How does an antibody grip a surface that is both acidic and greasy? This site on a bacterial ferredoxin mixes carboxylates, which are costly to strip of water, with methionines, aromatic rings and a proline-rich tail. All structures and binding outcomes here are computer predictions, ranked by how a model scores the interface, rather than measurements.

The target sequence is: MTEQKWQITVDREQCLGSGMCVGMAPEHFTLVDGRSSPIADTVAPDEFVVDAAESCPIEAIRVLAADTGEVIAPGP

The starting antibody Fv is: VH: QVQLQESGPGLVKPSQTLSLTCSFSGFSLAHYVVRAGWIRQPSGKGLEWLAYIRYFEDISYNPSLKSRLTISKDTSKNQVSLKITSVTAADTAVYFCARKKALAYKYWGQGTLVTVSS VL: DIQMTQSTSSLSASVGDRVTITCRASQRINKFLAWYQQKPGKAVKLLIYYASNLQSGVPSRFSGSGSGTDYTLTISSLQQEDFATYFCQQTMSKSATFGQGTKLEIK

Predicted complex (target, then binder):
Amino acid sequence: MTEQKWQITVDREQCLGSGMCVGMAPEHFTLVDGRSSPIADTVAPDEFVVDAAESCPIEAIRVLAADTGEVIAPGP
Amino acid sequence: QVQLQESGPGLVKPSQTLSLTCSFSGFSLAHYVVRAGWIRQPSGKGLEWLAYIRYFEDISYNPSLKSRLTISKDTSKNQVSLKITSVTAADTAVYFCARKKALAYKYWGQGTLVTVSS
Amino acid sequence: DIQMTQSTSSLSASVGDRVTITCRASQRINKFLAWYQQKPGKAVKLLIYYASNLQSGVPSRFSGSGSGTDYTLTISSLQQEDFATYFCQQTMSKSATFGQGTKLEIK
Repeated sequence: MTEQKWQITVDREQCLGSGMCVGMAPEHFTLVDGRSSPIADTVAPDEFVVDAAESCPIEAIRVLAADTGEVIAPGP
Repeated sequence: QVQLQESGPGLVKPSQTLSLTCSFSGFSLAHYVVRAGWIRQPSGKGLEWLAYIRYFEDISYNPSLKSRLTISKDTSKNQVSLKITSVTAADTAVYFCARKKALAYKYWGQGTLVTVSS
Repeated sequence: DIQMTQSTSSLSASVGDRVTITCRASQRINKFLAWYQQKPGKAVKLLIYYASNLQSGVPSRFSGSGSGTDYTLTISSLQQEDFATYFCQQTMSKSATFGQGTKLEIK
């Protein structure tokens, strides 16, 4: 049975180390060299991961369905 | 653009079940994680959160009303629905649906008035 | 269950005033707090999320601050269109709850 999994990507060239995603989702993001980085690239579905992607003012964080590549977040 | 629209019965008699729907436009529930909730406001009073649904039918209800509430999602109709059983005059309110984005309810419907009266 | 308290139900102020509205949570909510504006006959409008982030399209005279249990919404120079009721909401738990609201009235 395949579990639902999400892939997290961060465009580090656009990320300026705001720390907001780490504050929102400390179990999923950490700062590496002053920029947000996912702790694990593939995770079980989690609302805080969606919130981090949707709260980034430059939309540098994307969440994809691991099996299809469909964009989960940020949404409209 | 994302838009939400509530639909409800207007008038409901005491002891009946109140059924509400929230129609989404501007995206499909089948393609995106939807996080939506229902909030109500009695005349001249504050906002009372009722229910929240997100992906995989992960559901939360207001604890004081939980036994009377059912929230559901219909992806084929692009709708989220709420039922409230055994209504009384205390359930008279404007009912809003709202979509959660970035930790908060960013998009709100205009609200639909439901009056519970004999 | 996290209760949100806006201890002031009504405030009177004049155009140009600096206004502060407070909100207290029954437990620490780690900046998971939103502010909303409601005018009679109008849809509810999100102003602030995550305690201090200004929602797109909201005038810069609105700001939010706070941490732990104590949060504030500030309007730096009150405008005619700002007379409304303001609600806080905790967004930390799935059972998100609203404060009772603070009505901002013309003095």

Numbering is sequential along each chain. Antibody residues are marked VH or VL, and unmarked residues belong to the target. Each variant is made from, and compared with, the best design so far.

What happens when VH F56Y and VH K101R are made together? Predicted affinity increases, and both mutations are carried forward. In CDR-H2, the tyrosine keeps the phenylalanine's packing against Q4 and P45, reaches W6, and hydrogen-bonds to Q4 and W6. In CDR-H3, the lysine lies against E54 and P76 and bonds to the G75 backbone. Arginine, with more hydrogen-bond donors, adds bonds to the E54 and P76 backbones and a salt bridge with E59. Either mutation could account for the gain.

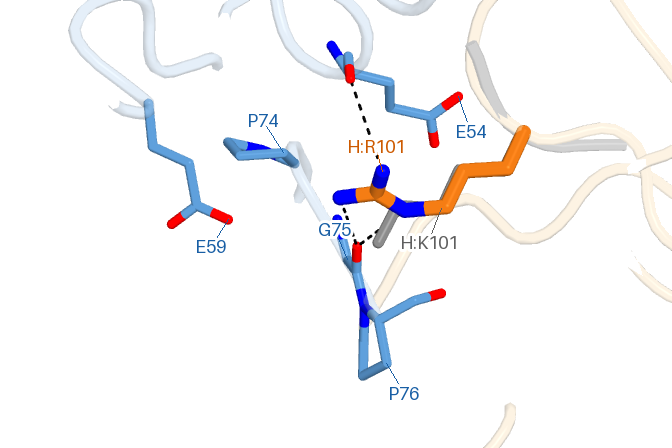
VH K101R is shown with the old side chain in gray, the new one in orange, and target residues E54, E59, P74, G75 and P76 in blue. The close-ups each come from a single predicted structure, whose polar contacts are dashed; some don't hold up in repeat predictions, and the text doesn't count them.

How does VH L103N, in CDR-H3, fare? It is predicted to bind more weakly. Leucine rests against M24 and D51, whereas asparagine only grazes M20 and S55. The pose shifts, forming new salt bridges but breaking the one between VH R35 and E47. A polar amide is probably a poor substitute for leucine beside methionine.

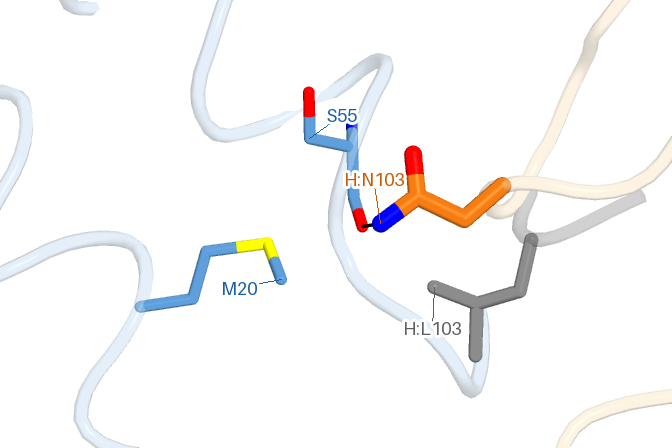
VH L103N appears near M20 and S55, with the old binder laid onto the new pose.

What does VH A102R do in the same loop? Predicted affinity decreases sharply. Alanine sits against E54 and S55, and its backbone hydrogen-bonds to E54. The variant cannot be placed reliably, so its contacts are unknown, but arginine may be too bulky this close to the helix.

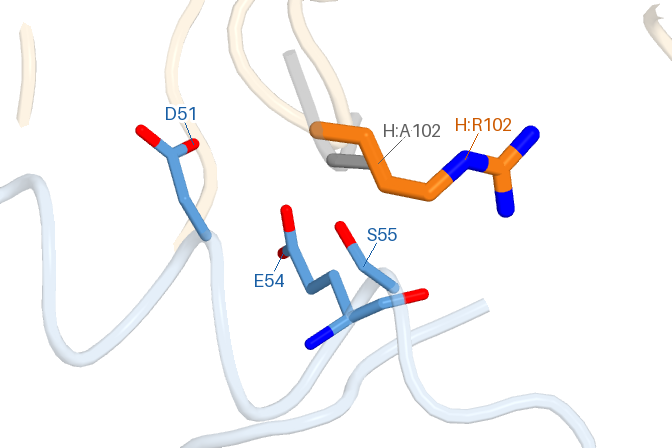
VH A102R is laid onto the earlier design's pose beside D51, E54 and S55.

What follows from pairing VH R101K with VH L103G? The variant is far inferior by the score. It gives up the arginine that reaches E59 and the leucine that covers M24 and D51, and no dependable pose emerges. Glycine may also loosen CDR-H3, though the two mutations' effects cannot be separated.

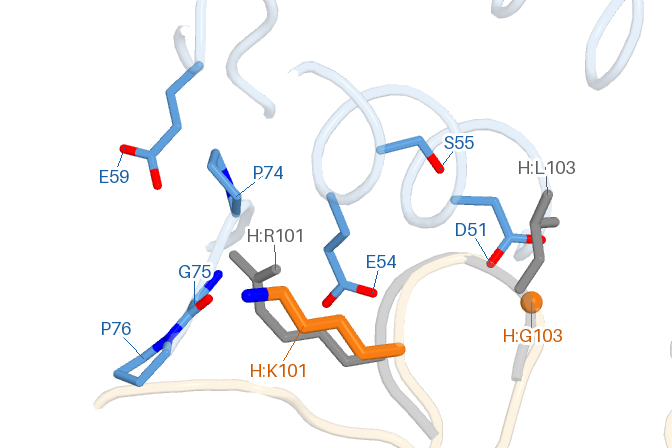
VH R101K and VH L103G are laid onto the earlier pose near D51, E54, S55, E59 and P74 to P76.

How does the complex respond to VH H31M with VH Y56H? The pair is predicted to destabilize it. In CDR-H1, VH H31 only brushes V71 and I72, and methionine likewise brushes E70. Histidine at VH 56 keeps none of the tyrosine's hold on Q4, W6 and P45, and the pose shifts. That loss seems the likelier cause, although it is not tested alone.

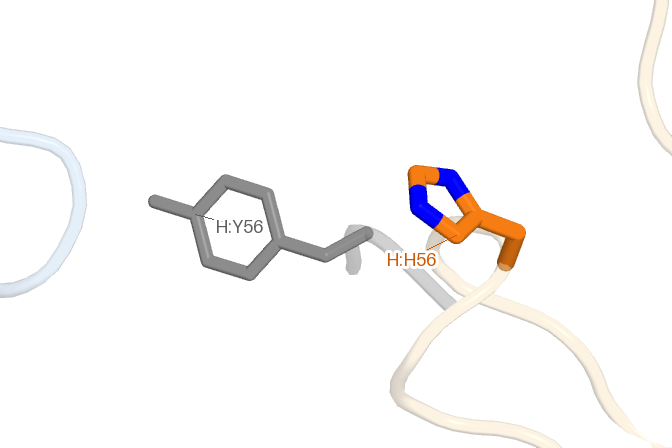
VH Y56H is shown with the old binder laid onto the new pose and no target residue close enough to draw.

What is the effect of VH R54P with VH L103G? Predicted affinity decreases. Proline removes a CDR-H2 salt bridge to E47 and finds no lasting contact, while glycine trades the leucine's packing on M24 and D51 for faint contact with E54 and S55. The pose shifts, and lost charge, lost packing and altered loop shapes could all contribute.

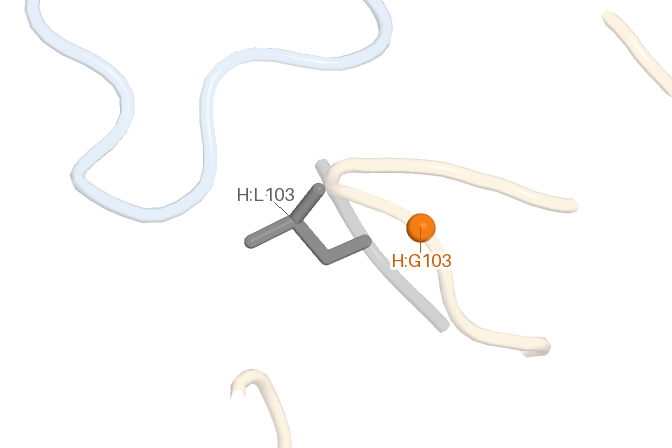
VH L103G is shown with the old binder laid onto the new pose and no target residue within drawing range.

How do VH R35V and VH Y56F fare together? This variant is predicted to bind more weakly. VH R35, in CDR-H1, packs against E47 and V50 and forms salt bridges with E47, D51 and E54, whereas the short, neutral valine scarcely reaches E54. In the shifted pose, phenylalanine also loses the tyrosine's contacts with Q4, W6 and P45. Since phenylalanine does pack there in the starting design, the missing arginine is a plausible cause.

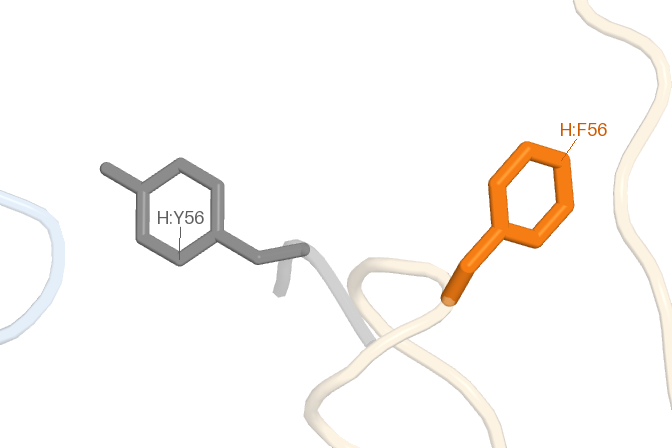
VH Y56F appears with the old binder laid onto the new pose and no target residue near enough to show.

What does VL F32R, in CDR-L1, do? It is predicted to bind far more tightly and becomes the best design so far. Phenylalanine packs against M24 and F48. Arginine still lies against F48, but also hydrogen-bonds to the M24 backbone and forms a salt bridge with D51. It appears to suit this boundary between greasy and acidic surface, offering a long chain for packing and a charged tip for the carboxylate.

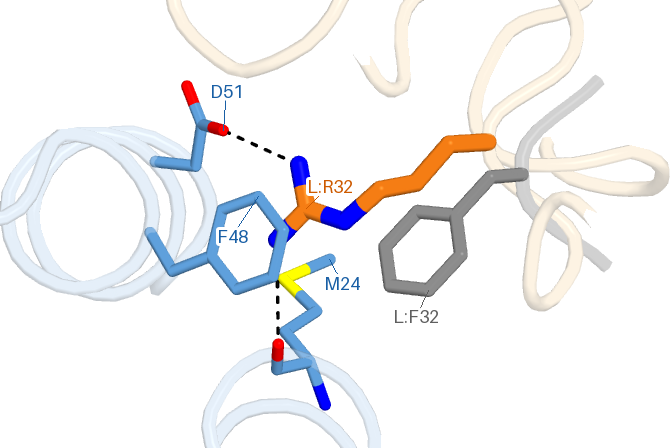
VL F32R is shown with M24, F48 and D51.

What happens with VH R35Y and VL R32L? Predicted affinity decreases greatly. Tyrosine only skims E47 and D51, where arginine bridges E47, D51 and E54. Leucine keeps no steady hold on M24, F48 or D51. Both mutations withdraw positive charge from the acidic helix, which probably explains the drop.

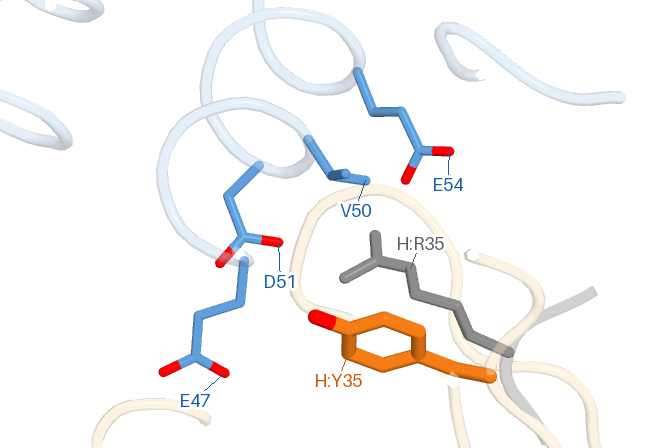
VH R35Y is shown with E47, V50, D51 and E54.

How does VH R35F with VH R99K compare? It is far inferior by the score. Phenylalanine preserves the packing against E47 and V50, and lysine, in CDR-H3, preserves the hydrogen bond to the P76 backbone. The conspicuous loss is the salt bridges of VH R35, which suggests that packing alone is insufficient there.

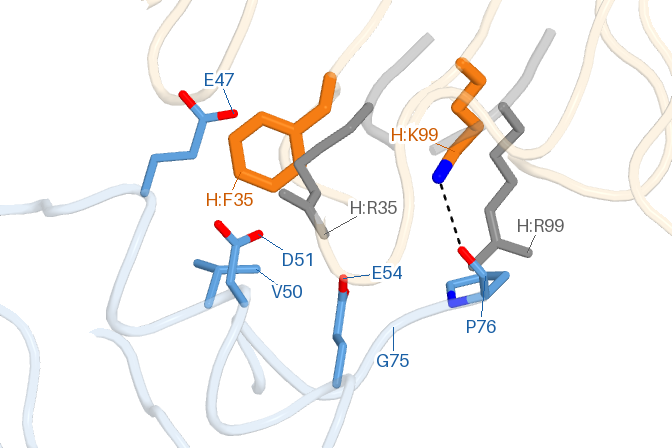
VH R35F and VH R99K appear with E47, V50, D51, E54, G75 and P76.

What is the result of VH R101Y? Predicted affinity is essentially unchanged, and arginine is retained. Tyrosine still lies against E54 but gives up the E59 salt bridge, the backbone hydrogen bonds and the packing on P76. VH Y32 gains contact with G75, yet the contacts do not readily explain why so much can be lost without cost.

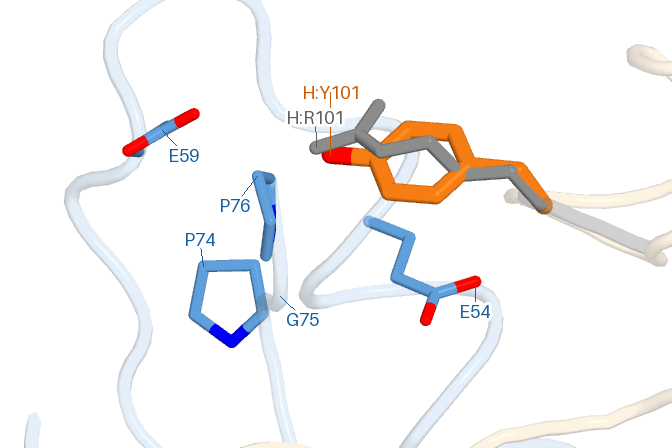
VH R101Y is shown with E54, E59, P74, G75 and P76.

What do VH R35K and VH R99L do together? They are predicted to destabilize the complex greatly. Lysine keeps the salt bridge with E54 but not those with E47 and D51, and leucine loses the bond to the P76 backbone. VH K100 also parts from E47. A lysine amine may be unable to span the acids as arginine's broad guanidinium does, though the leucine may share responsibility.

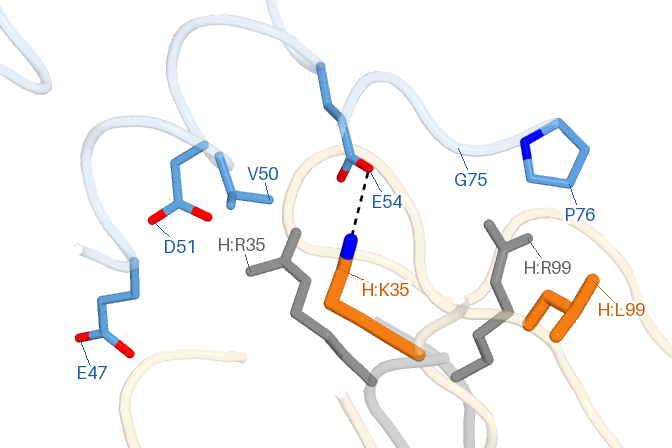
VH R35K and VH R99L appear with E47, V50, D51, E54, G75 and P76.

How does VH Y52R, in CDR-H2, fare? It is about level by the score, so tyrosine stays. The tyrosine packs against and hydrogen-bonds to E47, while arginine finds no steady partner. New contacts of VH R54 with E47 and VH K100 with D51 may compensate. Extra positive charge does not seem to help by itself.

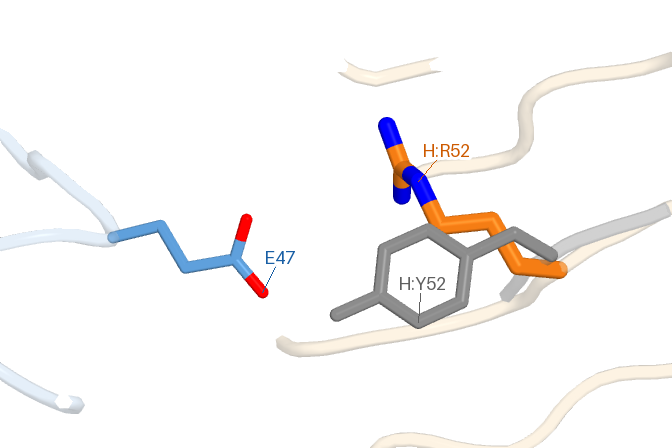
VH Y52R is shown beside E47.

What follows from VH Y32R with VH K100H? The variant is predicted to bind much more weakly. In CDR-H1, arginine exchanges the tyrosine's packing on P76 for a salt bridge with E70. In CDR-H3, the shorter, mostly neutral histidine loses the lysine's salt bridge with E47 and only grazes D51. A bridge to the E70 loop apparently cannot repay these losses, whose separate costs are unknown.

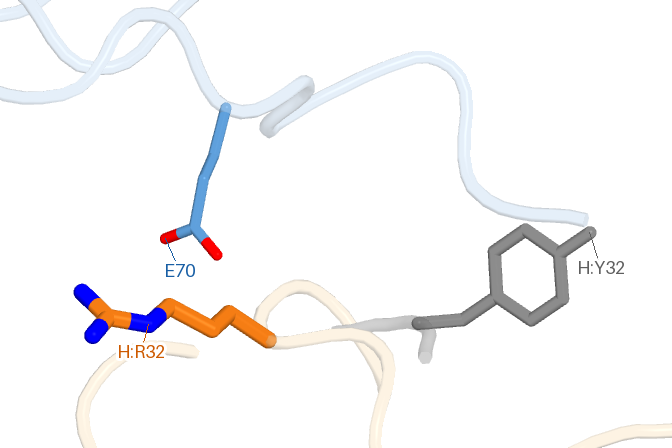
VH Y32R appears beside E70, with the old binder laid onto the new pose.

What is the effect of VL Y50L, in CDR-L2? Predicted affinity decreases. Both side chains pack against M24, but leucine cannot make the tyrosine's hydrogen bond to the G23 backbone. VL R32 also loses its salt bridge with D51, so the tyrosine may help position that arginine.

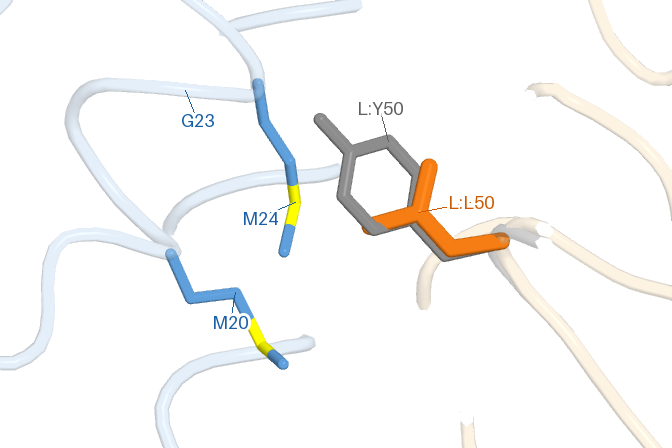
VL Y50L is shown with M20, G23 and M24.

What does VH R35Y do alone? It is predicted to destabilize the complex strongly. Tyrosine packs against E47 and hydrogen-bonds to it, but the salt bridges with E47, D51 and E54 disappear, and VH Y52 loses its hold on E47. This variant isolates the position, supporting the inference that a neutral ring cannot replace arginine among these acids.

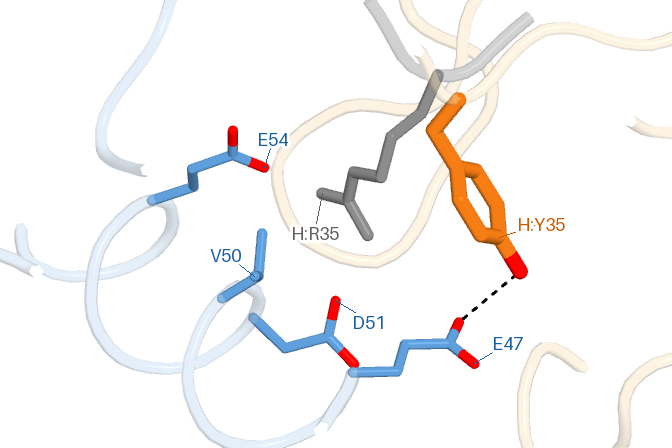
VH R35Y appears among E47, V50, D51 and E54.

The best design overall carries VH F56Y, VH K101R and VL F32R. It is predicted to bind far more tightly than the start, with moderate confidence in the modelled interface.

Its sequence is: VH: QVQLQESGPGLVKPSQTLSLTCSFSGFSLAHYVVRAGWIRQPSGKGLEWLAYIRYYEDISYNPSLKSRLTISKDTSKNQVSLKITSVTAADTAVYFCARKRALAYKYWGQGTLVTVSS VL: DIQMTQSTSSLSASVGDRVTITCRASQRINKRLAWYQQKPGKAVKLLIYYASNLQSGVPSRFSGSGSGTDYTLTISSLQQEDFATYFCQQTMSKSATFGQGTKLEIK

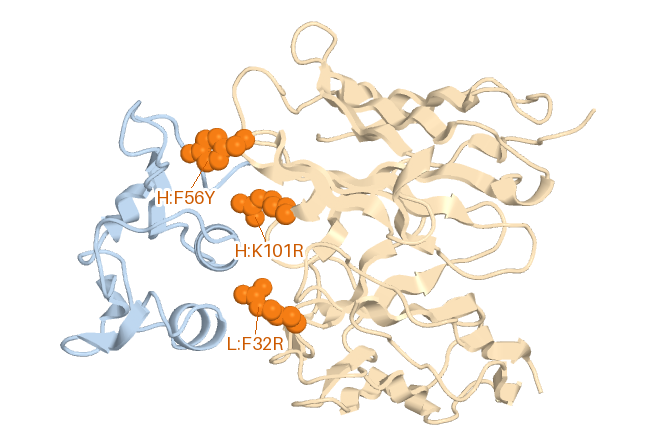
The whole complex shows the target in pale blue and the binder in pale orange, with the side chains from VH F56Y, VH K101R and VL F32R as orange spheres.

Against this target, the predictions favor positive charge placed precisely along the acidic helix. The clearest cases are arginine at VH 35, spanning E47, D51 and E54, and arginine at VL 32, joining D51 to the M24 and F48 patch. VH R54 and VH K100 also pair with E47, although their value is tested only in double mutations.

Around this core, they favor a small alanine at VH 102, a nonpolar leucine at VH 103, and tyrosines that both pack and hydrogen-bond at VL 50 and, less certainly, VH 56. VH 52 and VH 101 each accept tyrosine or arginine. The predictions argue against replacing VH R35, adding bulk at VH 102, putting asparagine or glycine at VH 103, and expecting a gain from a charge that has no partner.